# Mutating a minibinder against a bacterial ASH domain protein

The target is an abnormal spindle-like microcephaly-associated protein (ASH) domain-containing protein from Comamonadaceae, or possibly one domain of it.

Target sequence: MRCLLPSFRHCVALSALAVACDAHAQSQTYKLQLPLESDSDVVLQDIVVDAKQTRVTLAVKNTTDESFEACAQPTGSPDAFTLKDLGTGTVLPQLSIGGLSFCNVKMDVVKPGRNKLVKITFPPLPAGATRLQLGEANCQPKPDSDMDYWCFKNIVLPAR

Starting binder, 91 residues: SELERRAQAEFDRIFREVFGVDPRTFSRFFRQNFEGIREGLREVLRLIQEADYSDEERNFLLRALKRVLRLLRHKLRGASELIAELERLPR

Predicted structure:
């Protein structure tokens, strides 16, 4: 990178390419650190938004002295995560999930003092989205299900 | 200890009576059967409380039940509430 040495014409060309690349690659990171209301060991760590996708990172921690088991619902499952824009009602489907074994394969054990980072991708947010809901089964569990569905009901993205 | 071994065998017996599986395989059972699980776990609790166990044996059985709940605390609906209920029981 030769920002101070290039000719003015070369600097203008680099600046134009850099601006175009920055505009196309631009992302915005929201470091929310929002604990799940029902269990503070599950934390919505961050959301990264760009024109191509929205990526959510959950930290699944074990601050207790006993192990627990966890798994992820695969994409396409009715119990997969959705990301909802509360302003428009738009519901974005899970595109991918990683960091835990799939529930239809096995449960992972999370030992005391360890954590798992779960990364979930969605389509891009609607323009101007600031109030979101993130949850398994669209935060709408069947009444007779014994499964606990994680639901972050009130995610607030700071204004741009 | 022999008391702990006998209490564990008794817990396994109660658990098999209610669910038809050993506690050690419950996560596999739960993963495949996610209806009636909370009702079954409350039945296990009822059986522990209603039988004429010594205080020491009953406390072991309640701890064993709590360990099952803690293992599934992120996937079993109402697990945290039942754990809290167990922690409030007289000793």
């Amino acid at each position: 990178m030769r920002c101070l040495l290039p000719s003015f014409r070369h600097c203008v060309a680099l600046s134009a390419l850099a601006v175009a690349c920055d505009a196309h690659a631009q992302s915005q990171t929201y470091k929310l650190q929002l604990p799940l209301e029902s269990d503070s060991d599950v934390v919505l760590q961050d959301i990264v938004v760009d024109a191509k996708q929205t990526r959510v990172t959950l930290a699944v921690k074990n601050t207790t002295d006993e192990s627990f088991e966890a798994c992820a619902q695969p994409t396409g499952s009715p119990d997969a995560f959705t990301l909802k824009d509360l302003g428009t009602g738009t519901v974005l489907p899970q595109l991918s999930i990683g960091g835990l074994s799939f529930c239809n394969v096995k449960m992972d054990v999370v030992k005391p003092g360890r954590n798992k980072l779960v990364k979930i991708t969605f389509p891009p947010l609607p323009a101007g989205a600031t109030r979101l809901q993130l949850g398994e089964a669209n935060c709408q569990p069947k009444p007779d299900s014994d499964m606990d569905y994680w639901c972050f009901k009130n995610i607030v993205l700071p204004a741009r | 200890s022999e008391l702990e071994r006998r209490a564990q065998a008794e817990f396994d017996r109660i658990f098999r009576e209610v669910f038809g599986v050993d506690p050690r395989t419950f996560s596999r059972f739960f993963r495949q059967n996610f209806e009636g699980i909370r009702e079954g776990l409350r039945e296990v609790l009822r059986l522990i409380q209603e039988a004429d166990y010594s205080d020491e044996e009953r406390n072991f059985l309640l701890r064993a039940l709590k360990r099952v709940l803690r293992l599934l605390r992120h996937k079993l609906r109402g697990a945290s509430e039942l754990i809290a209920e167990l922690e409030r029981l007289p000793r």

The site on the target is mostly loops. It mixes acidic residues, including E66, E69, E136, D146 and D148, with the hydrophobic F68, M107, M147 and W150. All structures and outcomes here are computed predictions, untested by experiment.

## R77Y

Can tyrosine replace arginine at binder loop position 77? R77Y ranks worse. The arginine hydrogen-bonds to the backbone of target P143 and S145, which a rigid ring may struggle to reach. The mutant has no reliable placement to confirm this.

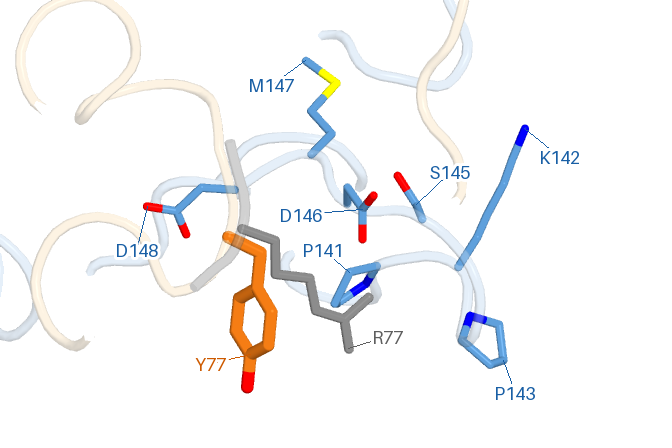
R77Y near target P143, S145 and D146, with the old side chain gray, the new one orange and target residues blue. Each close-up shows one of several predicted models, with close polar atoms joined by dashes; the text goes by what most predictions agree on, which may be fewer bonds.

## F34P

What does proline do at binder loop position 34? F34P is computed to be favorable and is carried forward. Both residues rest against target M147 and share a backbone hydrogen bond with target D146, so the contacts don't explain the gain. Proline may stiffen the loop in a suitable shape.

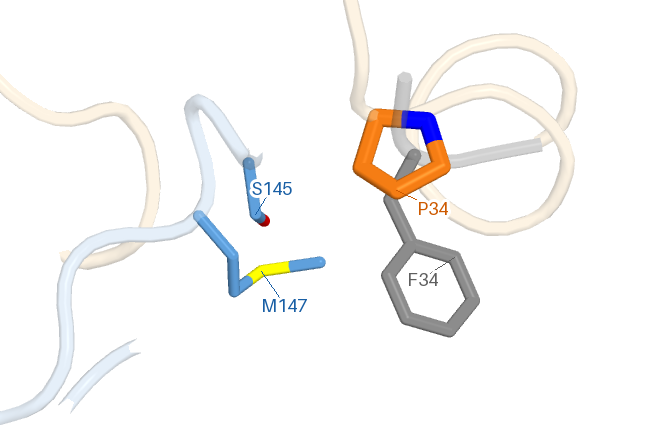
F34P beside target S145 and M147.

## R70E

What if a charge in the binder's fourth helix is reversed? R70E ranks far worse, and its position on the target becomes uncertain. In the best design so far, R70 only grazes target S67 and F68, so repulsion from the acidic site is a likelier cause than lost contacts.

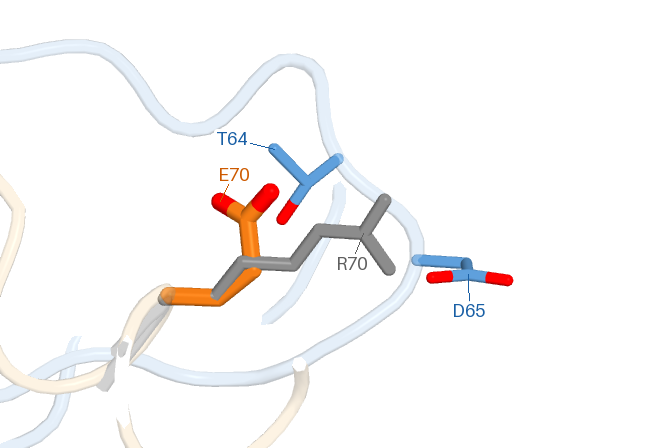
R70E overlaid on the earlier pose, near target T64 and D65.

## K75E

How does glutamate fare at binder loop position 75? K75E is expected to reduce affinity sharply. The lysine forms a salt bridge with target E136 and lays its carbon chain against target M147 and W150. The mutant cannot be placed reliably, but glutamate would presumably turn that attraction into repulsion.

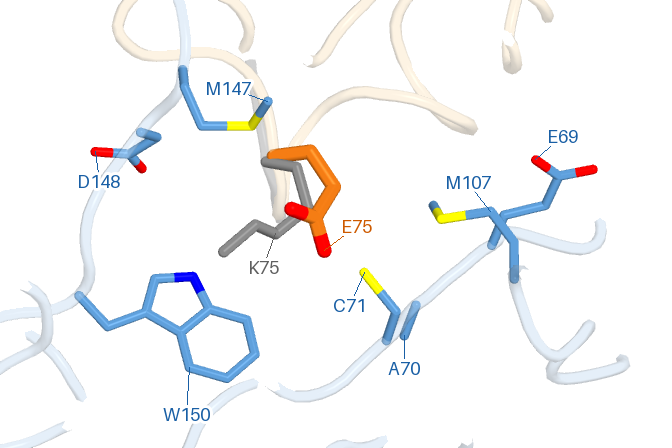
K75E overlaid on the earlier pose, near target M147, D148 and W150.

## P34F and R38T

What happens when phenylalanine returns alongside a threonine in the binder's third helix? P34F with R38T is predicted to be very damaging, leaving no dependable bound structure. Threonine cannot reproduce the salt bridge from R38 to target D146, but the favorable proline goes too, so neither mutation can take all the blame.

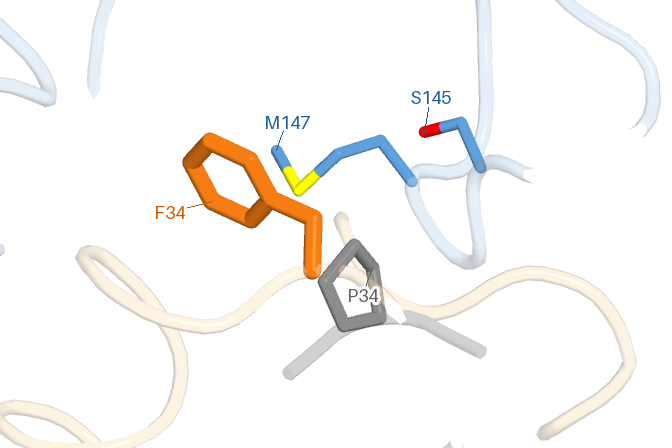
P34F beside target S145 and M147.

## P34K

Does lysine suit position 34? P34K ranks worse. It keeps proline's contacts with target D146 and M147, while binder H74 loses a backbone hydrogen bond to target W150. With both lysine and phenylalanine trailing proline, loop shape may matter most here.

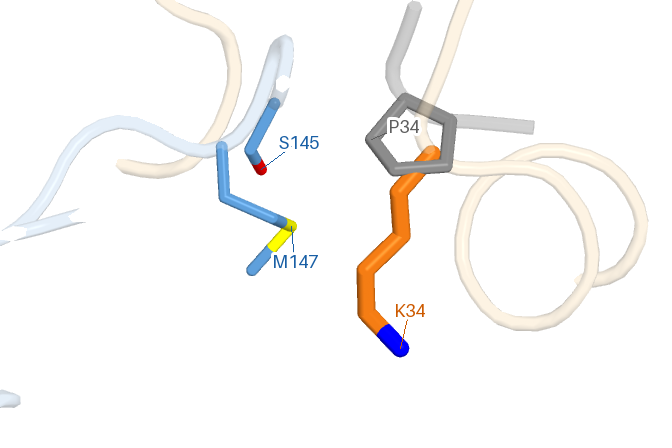
P34K beside target S145 and M147.

## L71H

Can histidine stand in for leucine in the binder's fourth helix? L71H is predicted to be tolerated, ranking about the same, and leucine stays. Both touch target F68 and make a backbone hydrogen bond with target E69. Histidine adds hydrogen bonds to target E69 and the S67 backbone, perhaps offset by the cost of shedding water.

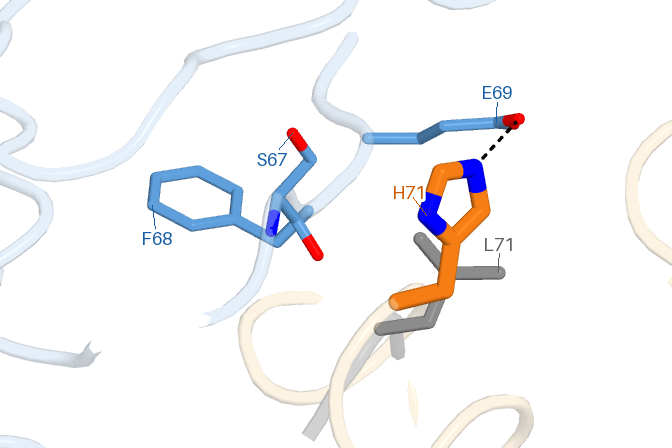
L71H with target S67, F68 and E69.

## I37H

What about histidine in the binder's third helix? I37H is computed to be strongly unfavorable. The backbone hydrogen bond to target D146 survives, but isoleucine's packing against that residue disappears, as does the bond from binder H74 to target W150. New contacts from binder K75 and R77 apparently cannot compensate.

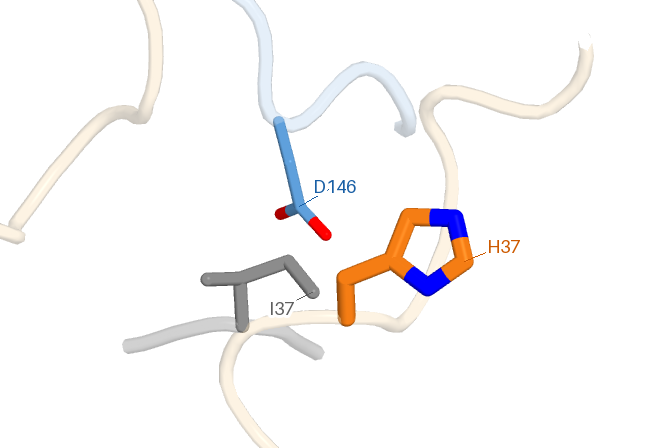
I37H next to target D146.

## R77K

Does it matter which positive residue occupies position 77? R77K is expected to enhance affinity and joins F34P in the best design so far. Lysine keeps the hydrogen bonds to the backbone of target S145 and D146, and adds packing along target D146, M147 and D148. Its slimmer tip may fit this acidic loop better. Elsewhere, binder R28 gains contacts with target N104 and M107.

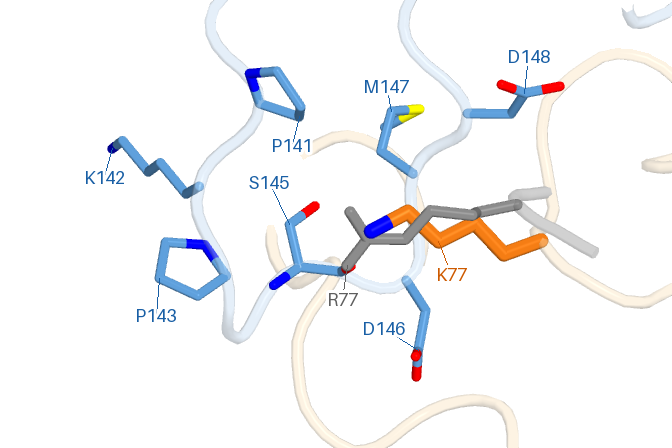
R77K along target S145, D146, M147 and D148.

## L71A

How much side chain does position 71 need? L71A leaves the ranking essentially unchanged and is not kept. Alanine gives up packing against target F68 and E69 but retains the backbone hydrogen bond to E69. A new contact between binder L76 and target D146 may help cover the loss.

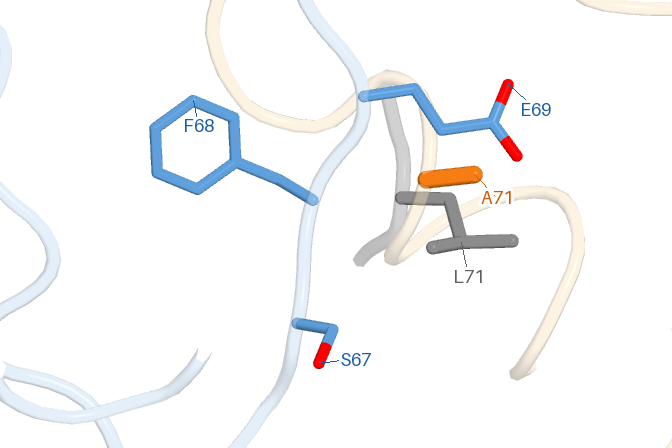
L71A with target S67, F68 and E69.

## R31K

Is lysine interchangeable with arginine in the binder's second helix? R31K ranks worse. Packing against target C71, M107 and M147 remains, but the hydrogen bond to the target's E69 backbone is gone, plausibly because lysine is shorter. Binder R28 also loses its contacts, and binder E35 now lies near the like-charged target D144.

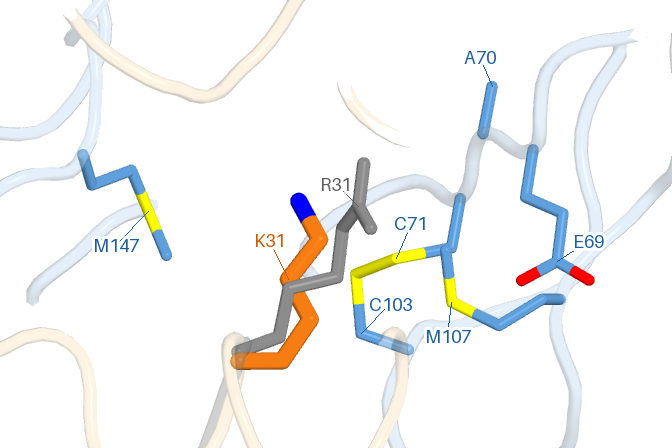
R31K among target E69, C71, M107 and M147.

## L71H with K77 in place

How does histidine at 71 behave now that the binder carries R77K? This time L71H is predicted to be very damaging. Histidine only brushes target S67, F68 and E69, losing leucine's packing and backbone hydrogen bond, while binder S27 and R28 lose contacts too. A mutation tolerated in one design need not be tolerated in a close relative.

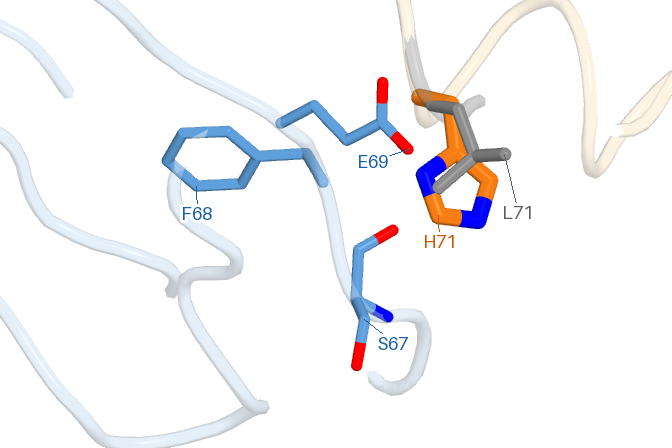
L71H beside target S67, F68 and E69.

## R73H and K75D

What follows from replacing two positive residues in the same binder loop? R73H with K75D ranks far worse and yields no trustworthy placement. Beforehand, R73 touches target T64 and K75 pairs with target E136. The result echoes K75E, making aspartate a suspect, though the two mutations' effects cannot be separated.

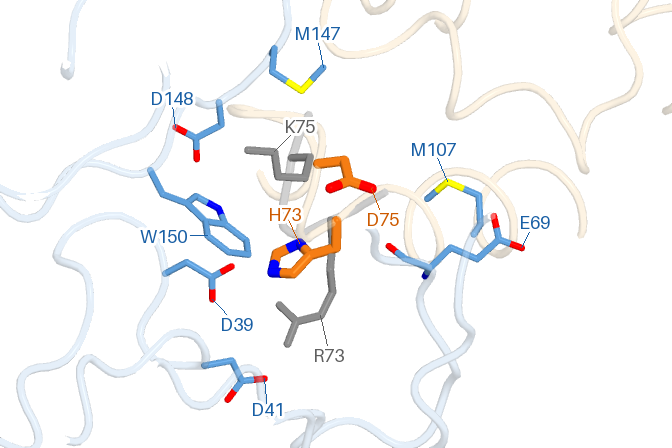
R73H and K75D overlaid on the earlier pose, near target D39, M147, D148 and W150.

## K77S

Would a small polar residue serve at position 77? A large drop in affinity is expected for K77S. Only the backbone hydrogen bond to target D146 remains, without the bond to target S145 or the packing along that loop. Binder R28 loses its contacts as well. Serine probably lacks both the reach and the charge for this spot.

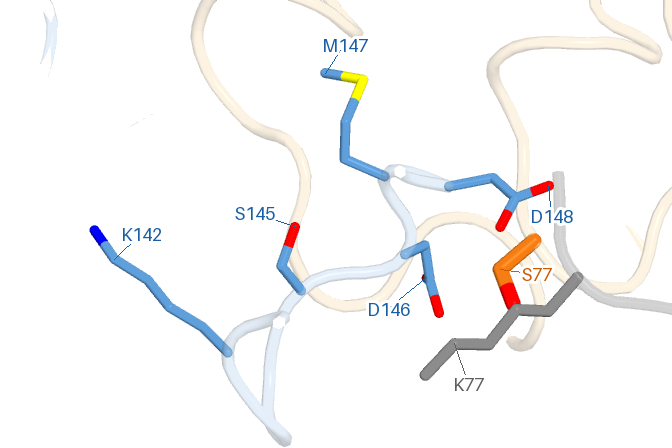
K77S near target S145, D146, M147 and D148.

## F30V

Can a smaller hydrophobic residue replace phenylalanine in the binder's second helix? F30V is computed to be highly unfavorable. The ring lies against target D146 and M147, whereas valine hardly reaches M147 and likely leaves a gap.

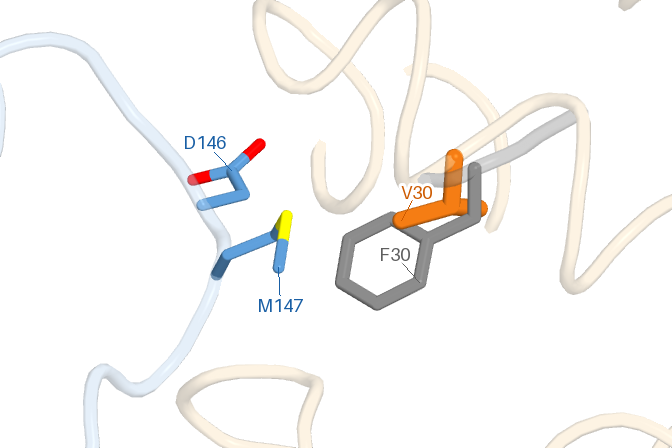
F30V facing target D146 and M147.

## R70F and L72N

What do a new ring and a new amide do in the binder's fourth helix? Together, R70F and L72N are predicted to be advantageous, and both are carried forward. Phenylalanine keeps arginine's packing against target E66 but gives up the salt bridge that R70 makes with it in the preceding design. Neither residue at 72 touches the target consistently. Binder R28 also loses a hydrogen bond and binder E35 approaches target D144, so the contacts don't explain the gain, and neither mutation can be credited alone.

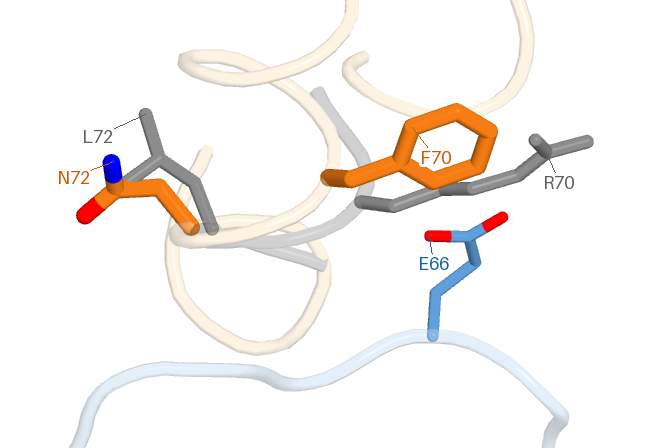
R70F and L72N with target E66.

## R38K

Can lysine do arginine's job at binder position 38? R38K is computed to be roughly neutral, and arginine stays. The packing and backbone hydrogen bond with target D146 persist, while the salt bridge is lost, along with binder R31's contact with target M107. That bridge seems dispensable, at least while the side chain remains long and positive.

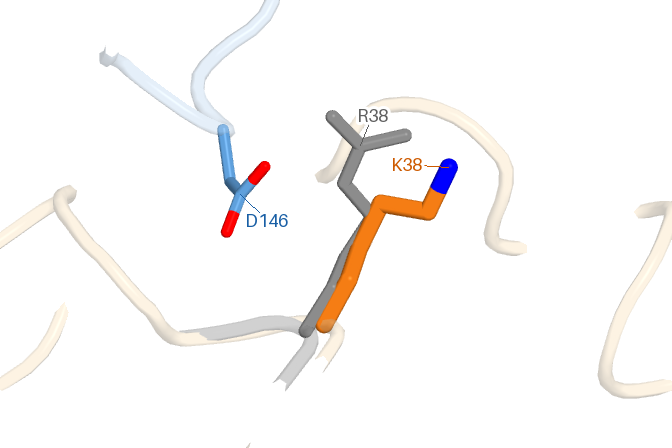
R38K next to target D146.

## F70Y

Does a hydroxyl on the ring at position 70 make a difference? F70Y ranks about the same and is not adopted. Either ring leans on target E66, and the hydroxyl adds no contact.

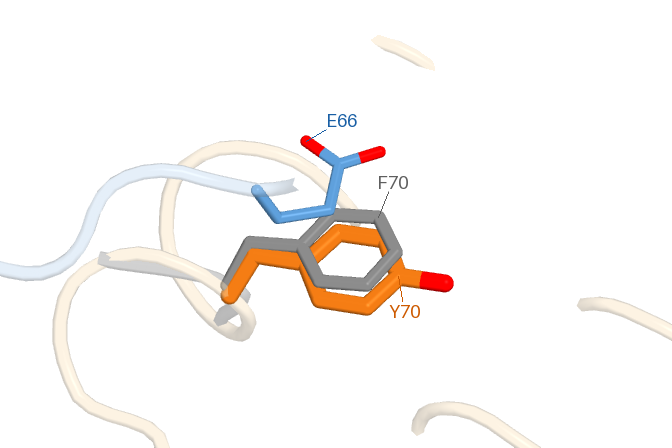
F70Y next to target E66.

## What this target wants from a binder

The best design overall carries F34P, R70F, L72N and R77K. It ranks far better than the start, and its interface is predicted with confidence.

Final sequence: SELERRAQAEFDRIFREVFGVDPRTFSRFFRQNPEGIREGLREVLRLIQEADYSDEERNFLLRALKRVLFLNRHKLKGASELIAELERLPR

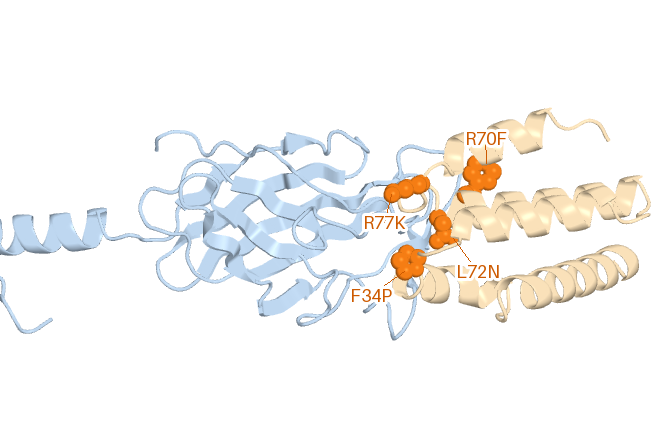
The whole final complex, with the target pale blue, the binder pale orange and side chains that differ from the start as orange spheres.

The predictions favor a binder that surrounds the target loop from S145 to D148 with backbone hydrogen bonds and close packing. On the binder, that means a large hydrophobic ring at 30, proline at 34 and isoleucine at 37. They also favor long, positive side chains matched to each spot: arginine at 31, arginine or lysine at 38, lysine at 75 to pair with target E136, and lysine at 77.

In the binder's fourth helix, position 70 accepts phenylalanine or tyrosine alongside N72, and 71 accepts leucine or alanine, while histidine there is unreliable. The changes to avoid, by these predictions, are acidic residues at 70 or 75, small side chains at 30 or 77, tyrosine at 77 and histidine at 37.